Client: The target is the tetratrico peptide repeat group 5 domain-containing protein from Micrococcales.

Target sequence: MSEHDEWQAKIDAFWAEFDDSDADGCLRRMRALVAKRPAGDPEALAEWGGVHDSLGLEAEAVGPYRAALAAGLAPERAHQVTIQLASTLRNLGRTDEALELLDALDAPELA

Starting minibinder: MRKRRDGDSYVFDIELPDGRRYVLRSEPGEPESLALLNALRVLQDLVTGRVSSSDEERVRRYAERRRLELIA

Structure prediction before any mutation:
């Protein structure tokens, strides 16, 4: 099993155990996972955005999500993170930005 | 995922690979494109396992954060 696969398994376990009642604990655990990746790792940036998003810290999630997309994600993951970012922007009331992101995507929901 | 109009709302019928189904309704008056975005986010999180598809109460809470009401 590759080092990335082991890291991804830990990420999957984090989300399976996710409980937003302990925000500091969630942030601490995700920081430890992110720290295992090289600086600027797009997957780690995406997860950092995701934990903030899931904790209701949507404003704090936008930067990490954008950075992840800019750093270059595999196509399937980039599609997923774009939906996450658009959803986050929608919750912040930034609906025009959210719709622009959707317009740039194919419509995988048709599949 | 199937979509249909229901008055001022949209209804999304989500069928997951494990055979589970969830039916979600958007907030009244929400534009179609935004309602679709919310449903896509929920579908993605269920399919990728970010939210356990077998835990209905967790699904309900998560959908509500995405402005969707779990109706079935």
């Amino acid at each position: 099993m590759s080092e990335h696969d082991e890291w991804q398994a830990k990420i999957d376990a984090f989300w399976a155990e996710f409980d937003d009642s302990d925000a500091d604990g969630c942030l601490r655990r995700m920081r430890a996972l992110v720290a295992k990746r090289p600086a600027g790792d797009p997957e780690a940036l995406a997860e950092w955005g995701g934990v903030h998003d899931s904790l209701g810290l949507e404003a704090e999630a936008v930067g990490p999500y954008r950075a992840a997309l800019a750093a270059g994600l595999a196509p399937e993951r980039a599609h997923q993170v774009t939906i996450q970012l658009a959803s986050t922007l929608r919750n912040l009331g930034r609906t025009d930005e959210a719709l622009e992101l959707l317009d740039a995507l194919d419509a995988p929901e048709l599949a | 995922m199937r979509k249909r109009r229901d008055g001022d709302s949209y209804v999304f019928d989500i069928e997951l690979p494990d055979g589970r189904r969830y039916v979600l309704r958007s907030e009244p008056g929400e534009p179609e494109s935004l309602a679709l975005l919310n449903a896509l986010r929920v579908l993605q999180d269920l399919v990728t396992g970010r939210v356990s598809s077998s835990d209905e109460e967790r699904v309900r809470r998560y959908a509500e954060r995405r402005r969707l009401e779990l109706i079935a």

Consultant: All structures and outcomes here are computed, not measured, so real binding may differ.

Client: Binder Tyr62, in helix 2, has no steady target contact. Does p.Tyr62Thr strengthen or weaken the complex?

Consultant: Neither, by prediction. Threonine makes no lasting contact either, and the parent stays.

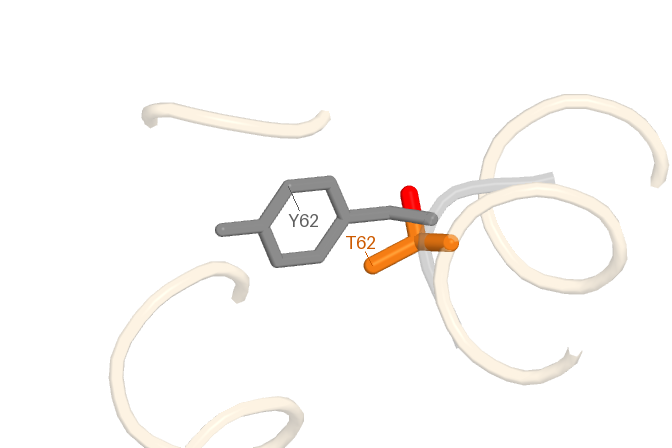
p.Tyr62Thr, with no target residue near enough to draw; close-ups show old side chains gray, new ones orange and target residues blue. Dashes in these pictures mark polar contacts in a single prediction; the text counts only contacts that most of the models share.

Client: Gln44, in binder helix 1, hydrogen-bonds to target Gln84 and the Gln80 backbone, while Arg66, in helix 2, forms a salt bridge with target Asp53. How should p.Gln44Glu + p.Arg66Tyr compare with the parent?

Consultant: Binding is likely much impaired. Glu44 loses the backbone bond, and Tyr66 trades the salt bridge for contact with target Ser87 and Asn91. Either loss could be responsible.

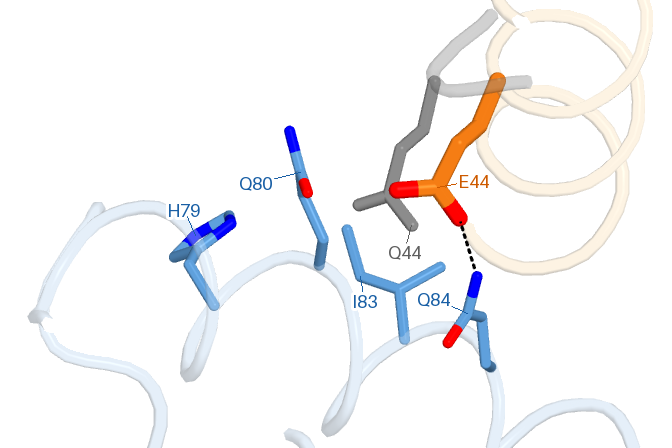
p.Gln44Glu beside target Gln80, Ile83 and Gln84.

Client: Binder loop residue Glu30 pairs with target Arg90. What is expected of p.Glu30Gly?

Consultant: Probably greatly diminished binding, with no reliable placement of the binder. Removing the charge and loosening the loop may both contribute.

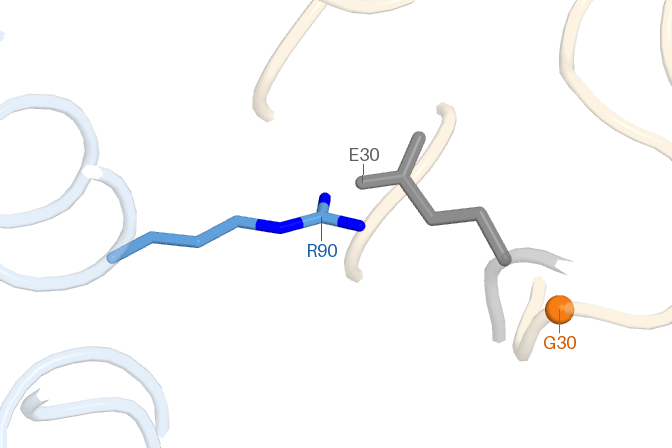
p.Glu30Gly beside target Arg90.

Client: Binder loop residue Arg50 touches target Trp15, pairs with Glu47 and sits near the positive Arg77. Does p.Arg50Lys leave binding unchanged?

Consultant: No, predicted binding goes down. Lysine keeps the Trp15 contact but loses the salt bridge, perhaps because it lacks arginine's reach.

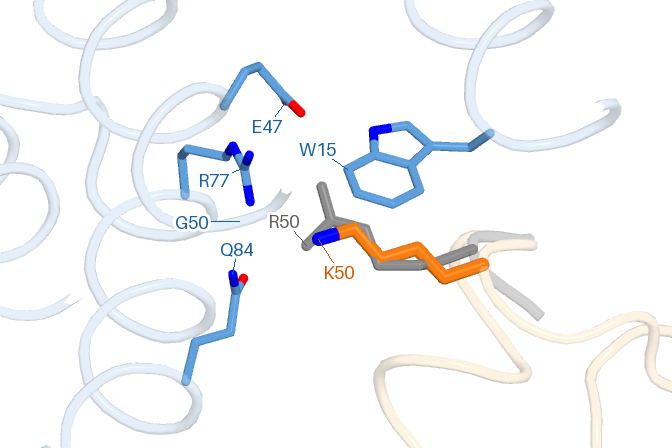
p.Arg50Lys among target Trp15, Glu47 and Arg77.

Client: Binder loop residue Arg67 lies against target Arg90. Does p.Arg67His strengthen or weaken the complex?

Consultant: It strengthens the modelled complex and becomes the parent. Histidine still touches Arg90 and hydrogen-bonds to it and to target Asn91. A mostly neutral ring probably relieves repulsion between positive charges.

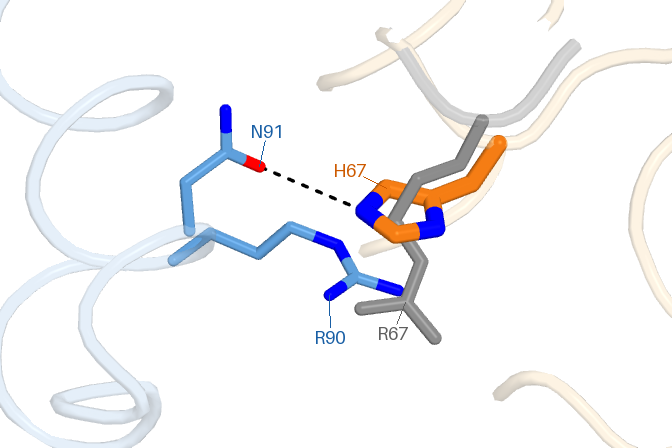
p.Arg67His beside target Arg90 and Asn91.

Client: Lys3, in binder strand 1, has no steady target contact, and Gln44 bonds to target Gln80 and Gln84. Give the outlook for p.Lys3Met + p.Gln44Thr.

Consultant: Binding is likely improved, and both mutations carry forward. Met3 makes no lasting contact, while Thr44 rests against both glutamines. Binder Asp45 gains a hydrogen bond to Gln84 and Thr48 reaches Gln80, though binder Arg50 and Arg66 lose salt bridges. A shorter residue may seat the helix better, but neither mutation can be credited alone.

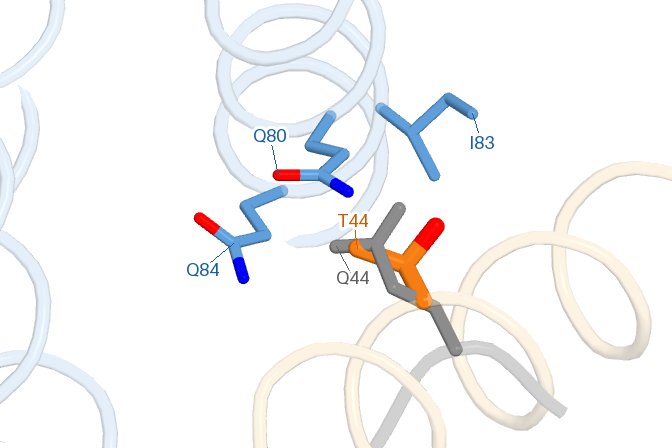
p.Gln44Thr beside target Gln80, Ile83 and Gln84.

Client: Arg41, in binder helix 1, pairs with target Asp53, lies along Gln84 and hydrogen-bonds to Ser87. What is expected of p.Arg41Asp?

Consultant: Probably much weaker binding. Aspartate keeps only the Ser87 contacts. It is short, and its charge is presumably unwelcome near Asp53.

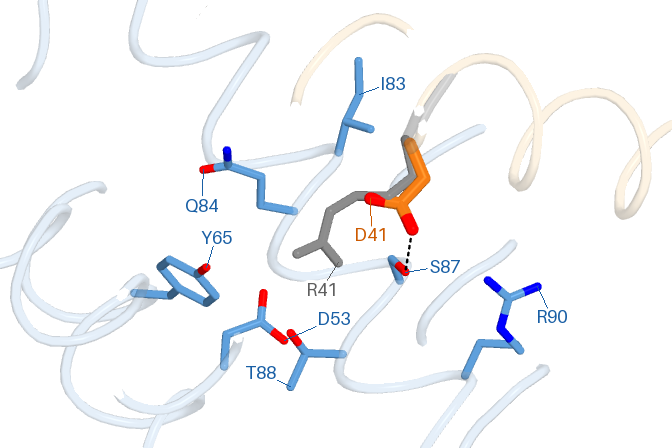
p.Arg41Asp among target Asp53, Gln84 and Ser87.

Client: Leu43, in the same helix, has no steady target contact. Does p.Leu43Tyr leave binding unchanged?

Consultant: No, predicted binding goes up, making this the parent. The longer tyrosine reaches target Glu109. Binder Met1 also gains backbone hydrogen bonds with target Glu109 and Ala111, and binder Leu36 meets target Leu110. The ring may help settle the target's tail against the binder.

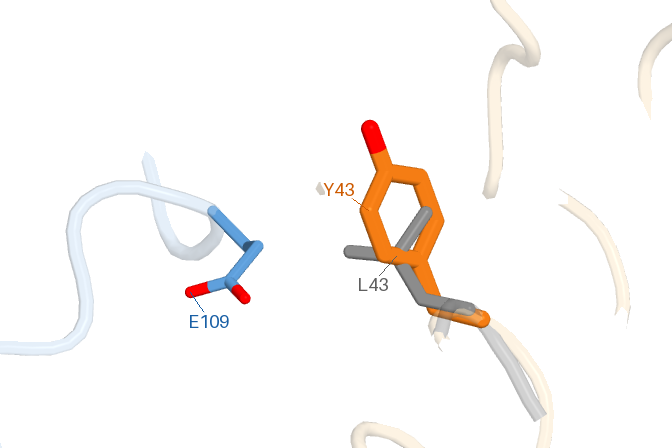
p.Leu43Tyr beside target Glu109.

Client: Binder Thr44 touches target Gln80 and Gln84, and binder Arg66 now hydrogen-bonds to target Ser87. Does p.Thr44Phe + p.Arg66His strengthen or weaken the complex?

Consultant: It is predicted to weaken it greatly. His66 keeps the Ser87 bond, but Phe44 swaps Gln84 for target Ile83, and binder Met1 and Leu36 lose contacts with the tail. The ring may be too bulky, though this pair cannot establish that.

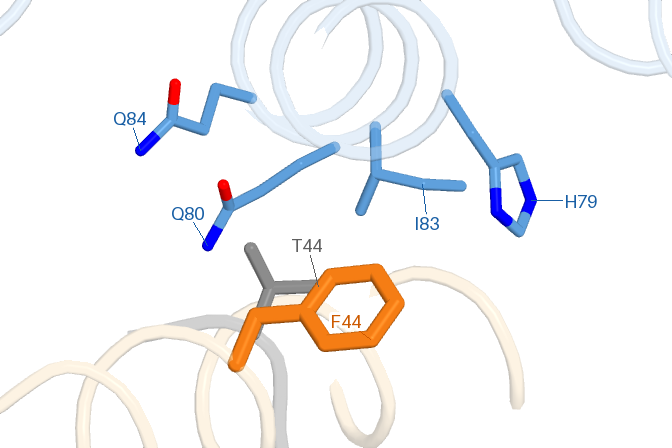
p.Thr44Phe beside target Gln80, Ile83 and Gln84.

Client: Leu40, in binder helix 1, sits against target Ile83 and Glu109. How should p.Leu40His compare with the parent?

Consultant: Binding is likely far poorer. Histidine keeps Ile83, but the binder shifts, and positions 1, 40 and 43 lose contacts with Glu109. A polar ring seems a poor substitute for leucine beside the greasy Ile83.

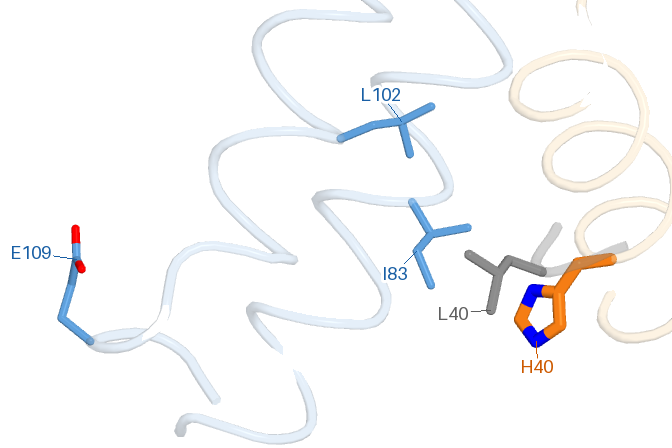
p.Leu40His among target Ile83, Leu102 and Glu109.

Client: Asn38, also in that helix, hydrogen-bonds to target Arg90. What is expected of p.Asn38Tyr?

Consultant: Probably unchanged binding, so the parent stays. Tyrosine also bonds to Arg90. Binder Glu30 loses its salt bridge here, which suggests that bridge alone may not explain the glycine result.

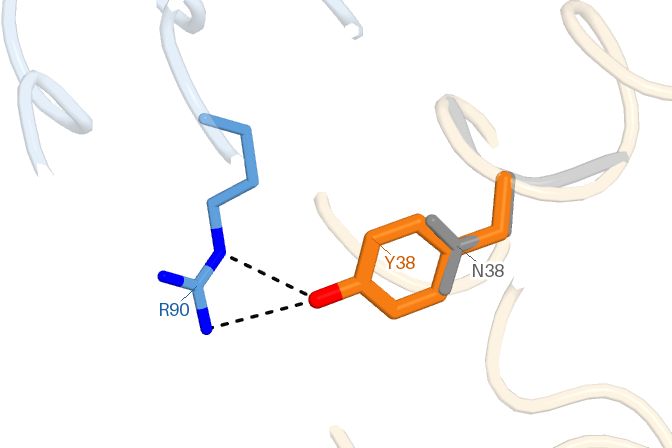
p.Asn38Tyr beside target Arg90.

Client: Binder Asp45, in helix 1, hydrogen-bonds to target Gln84. Does p.Asp45Ile leave binding unchanged?

Consultant: No, predicted binding falls sharply. Isoleucine has no steady contact, and binder Arg41 loses its hydrogen bonds to target Gln84 and Ser87. Aspartate may support a polar network that a hydrocarbon side chain cannot join.

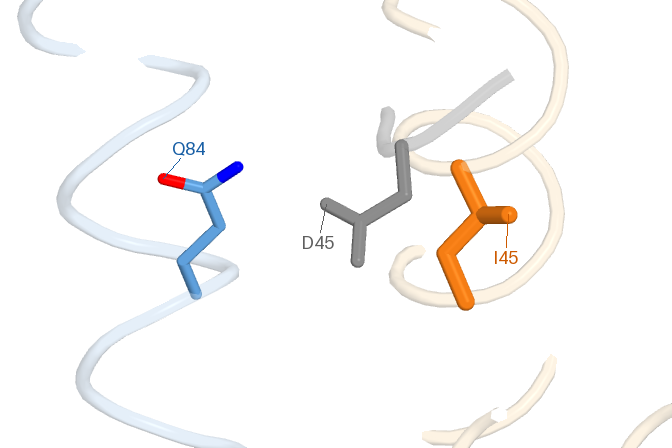
p.Asp45Ile beside target Gln84.

Client: Binder Met1 touches target Leu110 and forms backbone bonds with Glu109 and Ala111. Does p.Met1Trp strengthen or weaken the complex?

Consultant: It greatly weakens the modelled complex. Tryptophan makes no lasting contact, and binder Leu36, Leu40 and Tyr43 also let go of the tail. Even backbone bonds may depend on a side chain that fits.

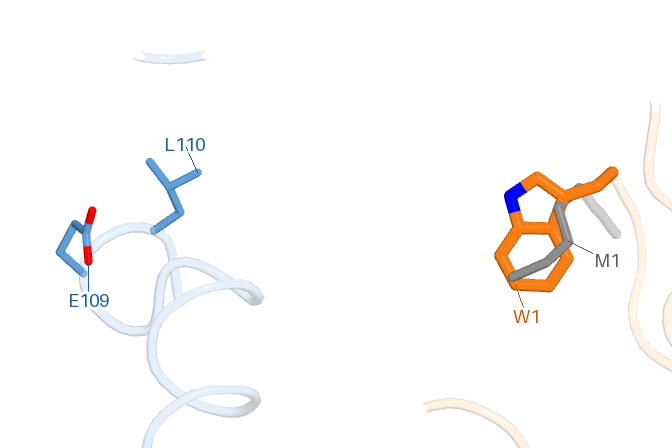
p.Met1Trp beside target Glu109 and Leu110.

Client: Binder Arg41 engages target Asp53, Gln84 and Ser87. Give the outlook for p.Arg41Gly.

Consultant: Binding is likely impaired, though less than with aspartate. Glycine only grazes target Ile83. It gives up arginine's contacts, but adding no negative charge may limit the damage.

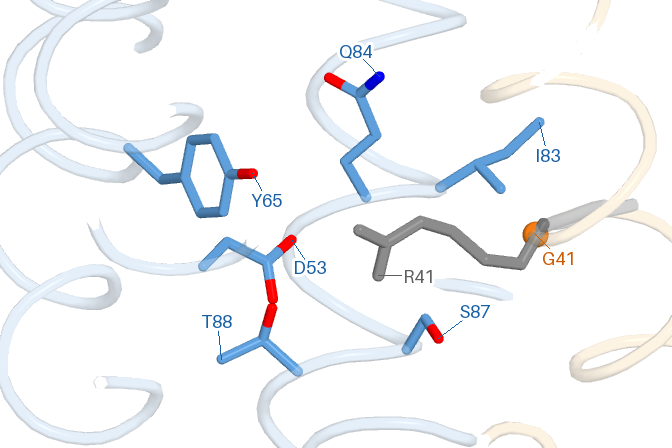
p.Arg41Gly among target Asp53, Ile83, Gln84 and Ser87.

Client: Binder Thr44 rests against target Gln80 and Gln84. What is expected of p.Thr44Tyr?

Consultant: Probably greatly diminished binding. Like phenylalanine, tyrosine touches Gln80 and Ile83 but leaves Gln84. Binder Leu40 and Thr48 lose contacts too. This single mutation supports the idea that the site has little room for a ring.

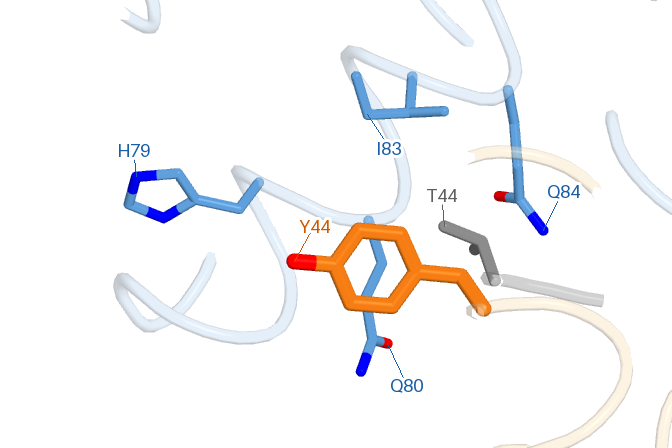
p.Thr44Tyr beside target Gln80, Ile83 and Gln84.

Client: Does p.Arg41Pro, replacing the binder's link to target Asp53, Gln84 and Ser87, leave binding unchanged?

Consultant: No, predicted binding drops steeply. Proline touches target Ile83 and Ser87 without any of arginine's polar bonds. It may also distort helix 1, as binder Thr44 and Thr48 lose contacts.

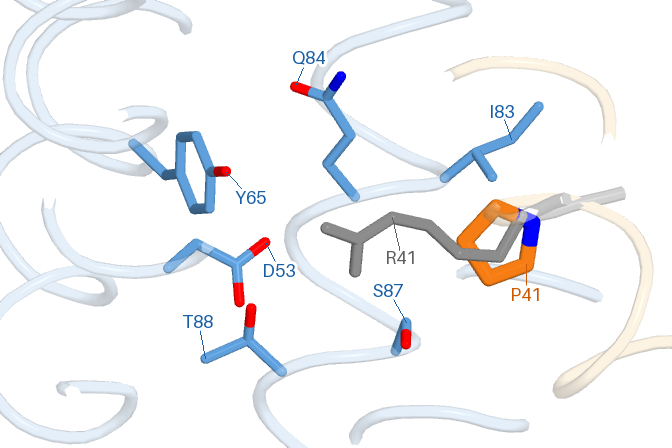
p.Arg41Pro among target Asp53, Ile83, Gln84 and Ser87.

Client: Binder loop residue Asp55 has no steady target contact. Does p.Asp55Ser strengthen or weaken the complex?

Consultant: Neither, by prediction. Serine also stays clear of the target, and the parent is kept.

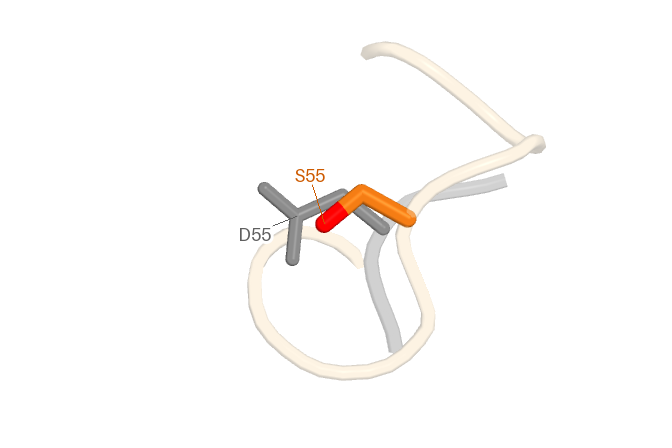
p.Asp55Ser, with no target residue near enough to draw.

Client: Which design is best overall?

Consultant: The one carrying p.Lys3Met + p.Leu43Tyr + p.Gln44Thr + p.Arg67His. It is predicted to bind far better than the start, with a confidently modelled interface.

Final sequence: MRMRRDGDSYVFDIELPDGRRYVLRSEPGEPESLALLNALRVYTDLVTGRVSSSDEERVRRYAERRHLELIA

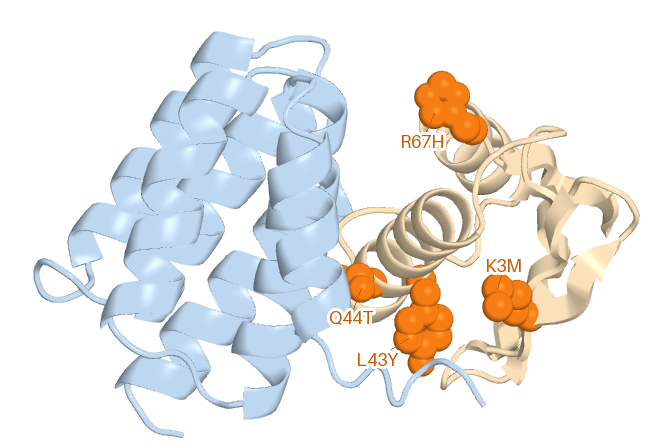
The final complex, with the target pale blue, the binder pale orange and side chains that differ from the start as orange spheres.

Client: What does this target want from a binder?

Consultant: The predictions favor an interface carried by binder helix 1. Its leucines at 34, 37 and 40 cover target Leu99, Ala86 and Ile83, respectively. Position 41 wants arginine, reaching target Asp53, Gln84 and Ser87. A compact residue such as threonine at 44 and a hydrogen-bonding aspartate at 45 suit target Gln80 and Gln84, and arginine beats lysine at 50.

Around target Arg90, they favor glutamate at binder position 30, a hydrogen-bonding side chain at 38 and histidine over arginine at 67, although His67's contacts do not persist in the final model. Binder Met1, Leu36, Leu40 and Tyr43 hold the target's tail.

The models argue against large rings at binder positions 1 and 44, glycine at 30, histidine at 40, isoleucine at 45, and aspartate, glycine or proline at 41. Positions 55 and 62, which make no steady contact, appear to tolerate small polar replacements.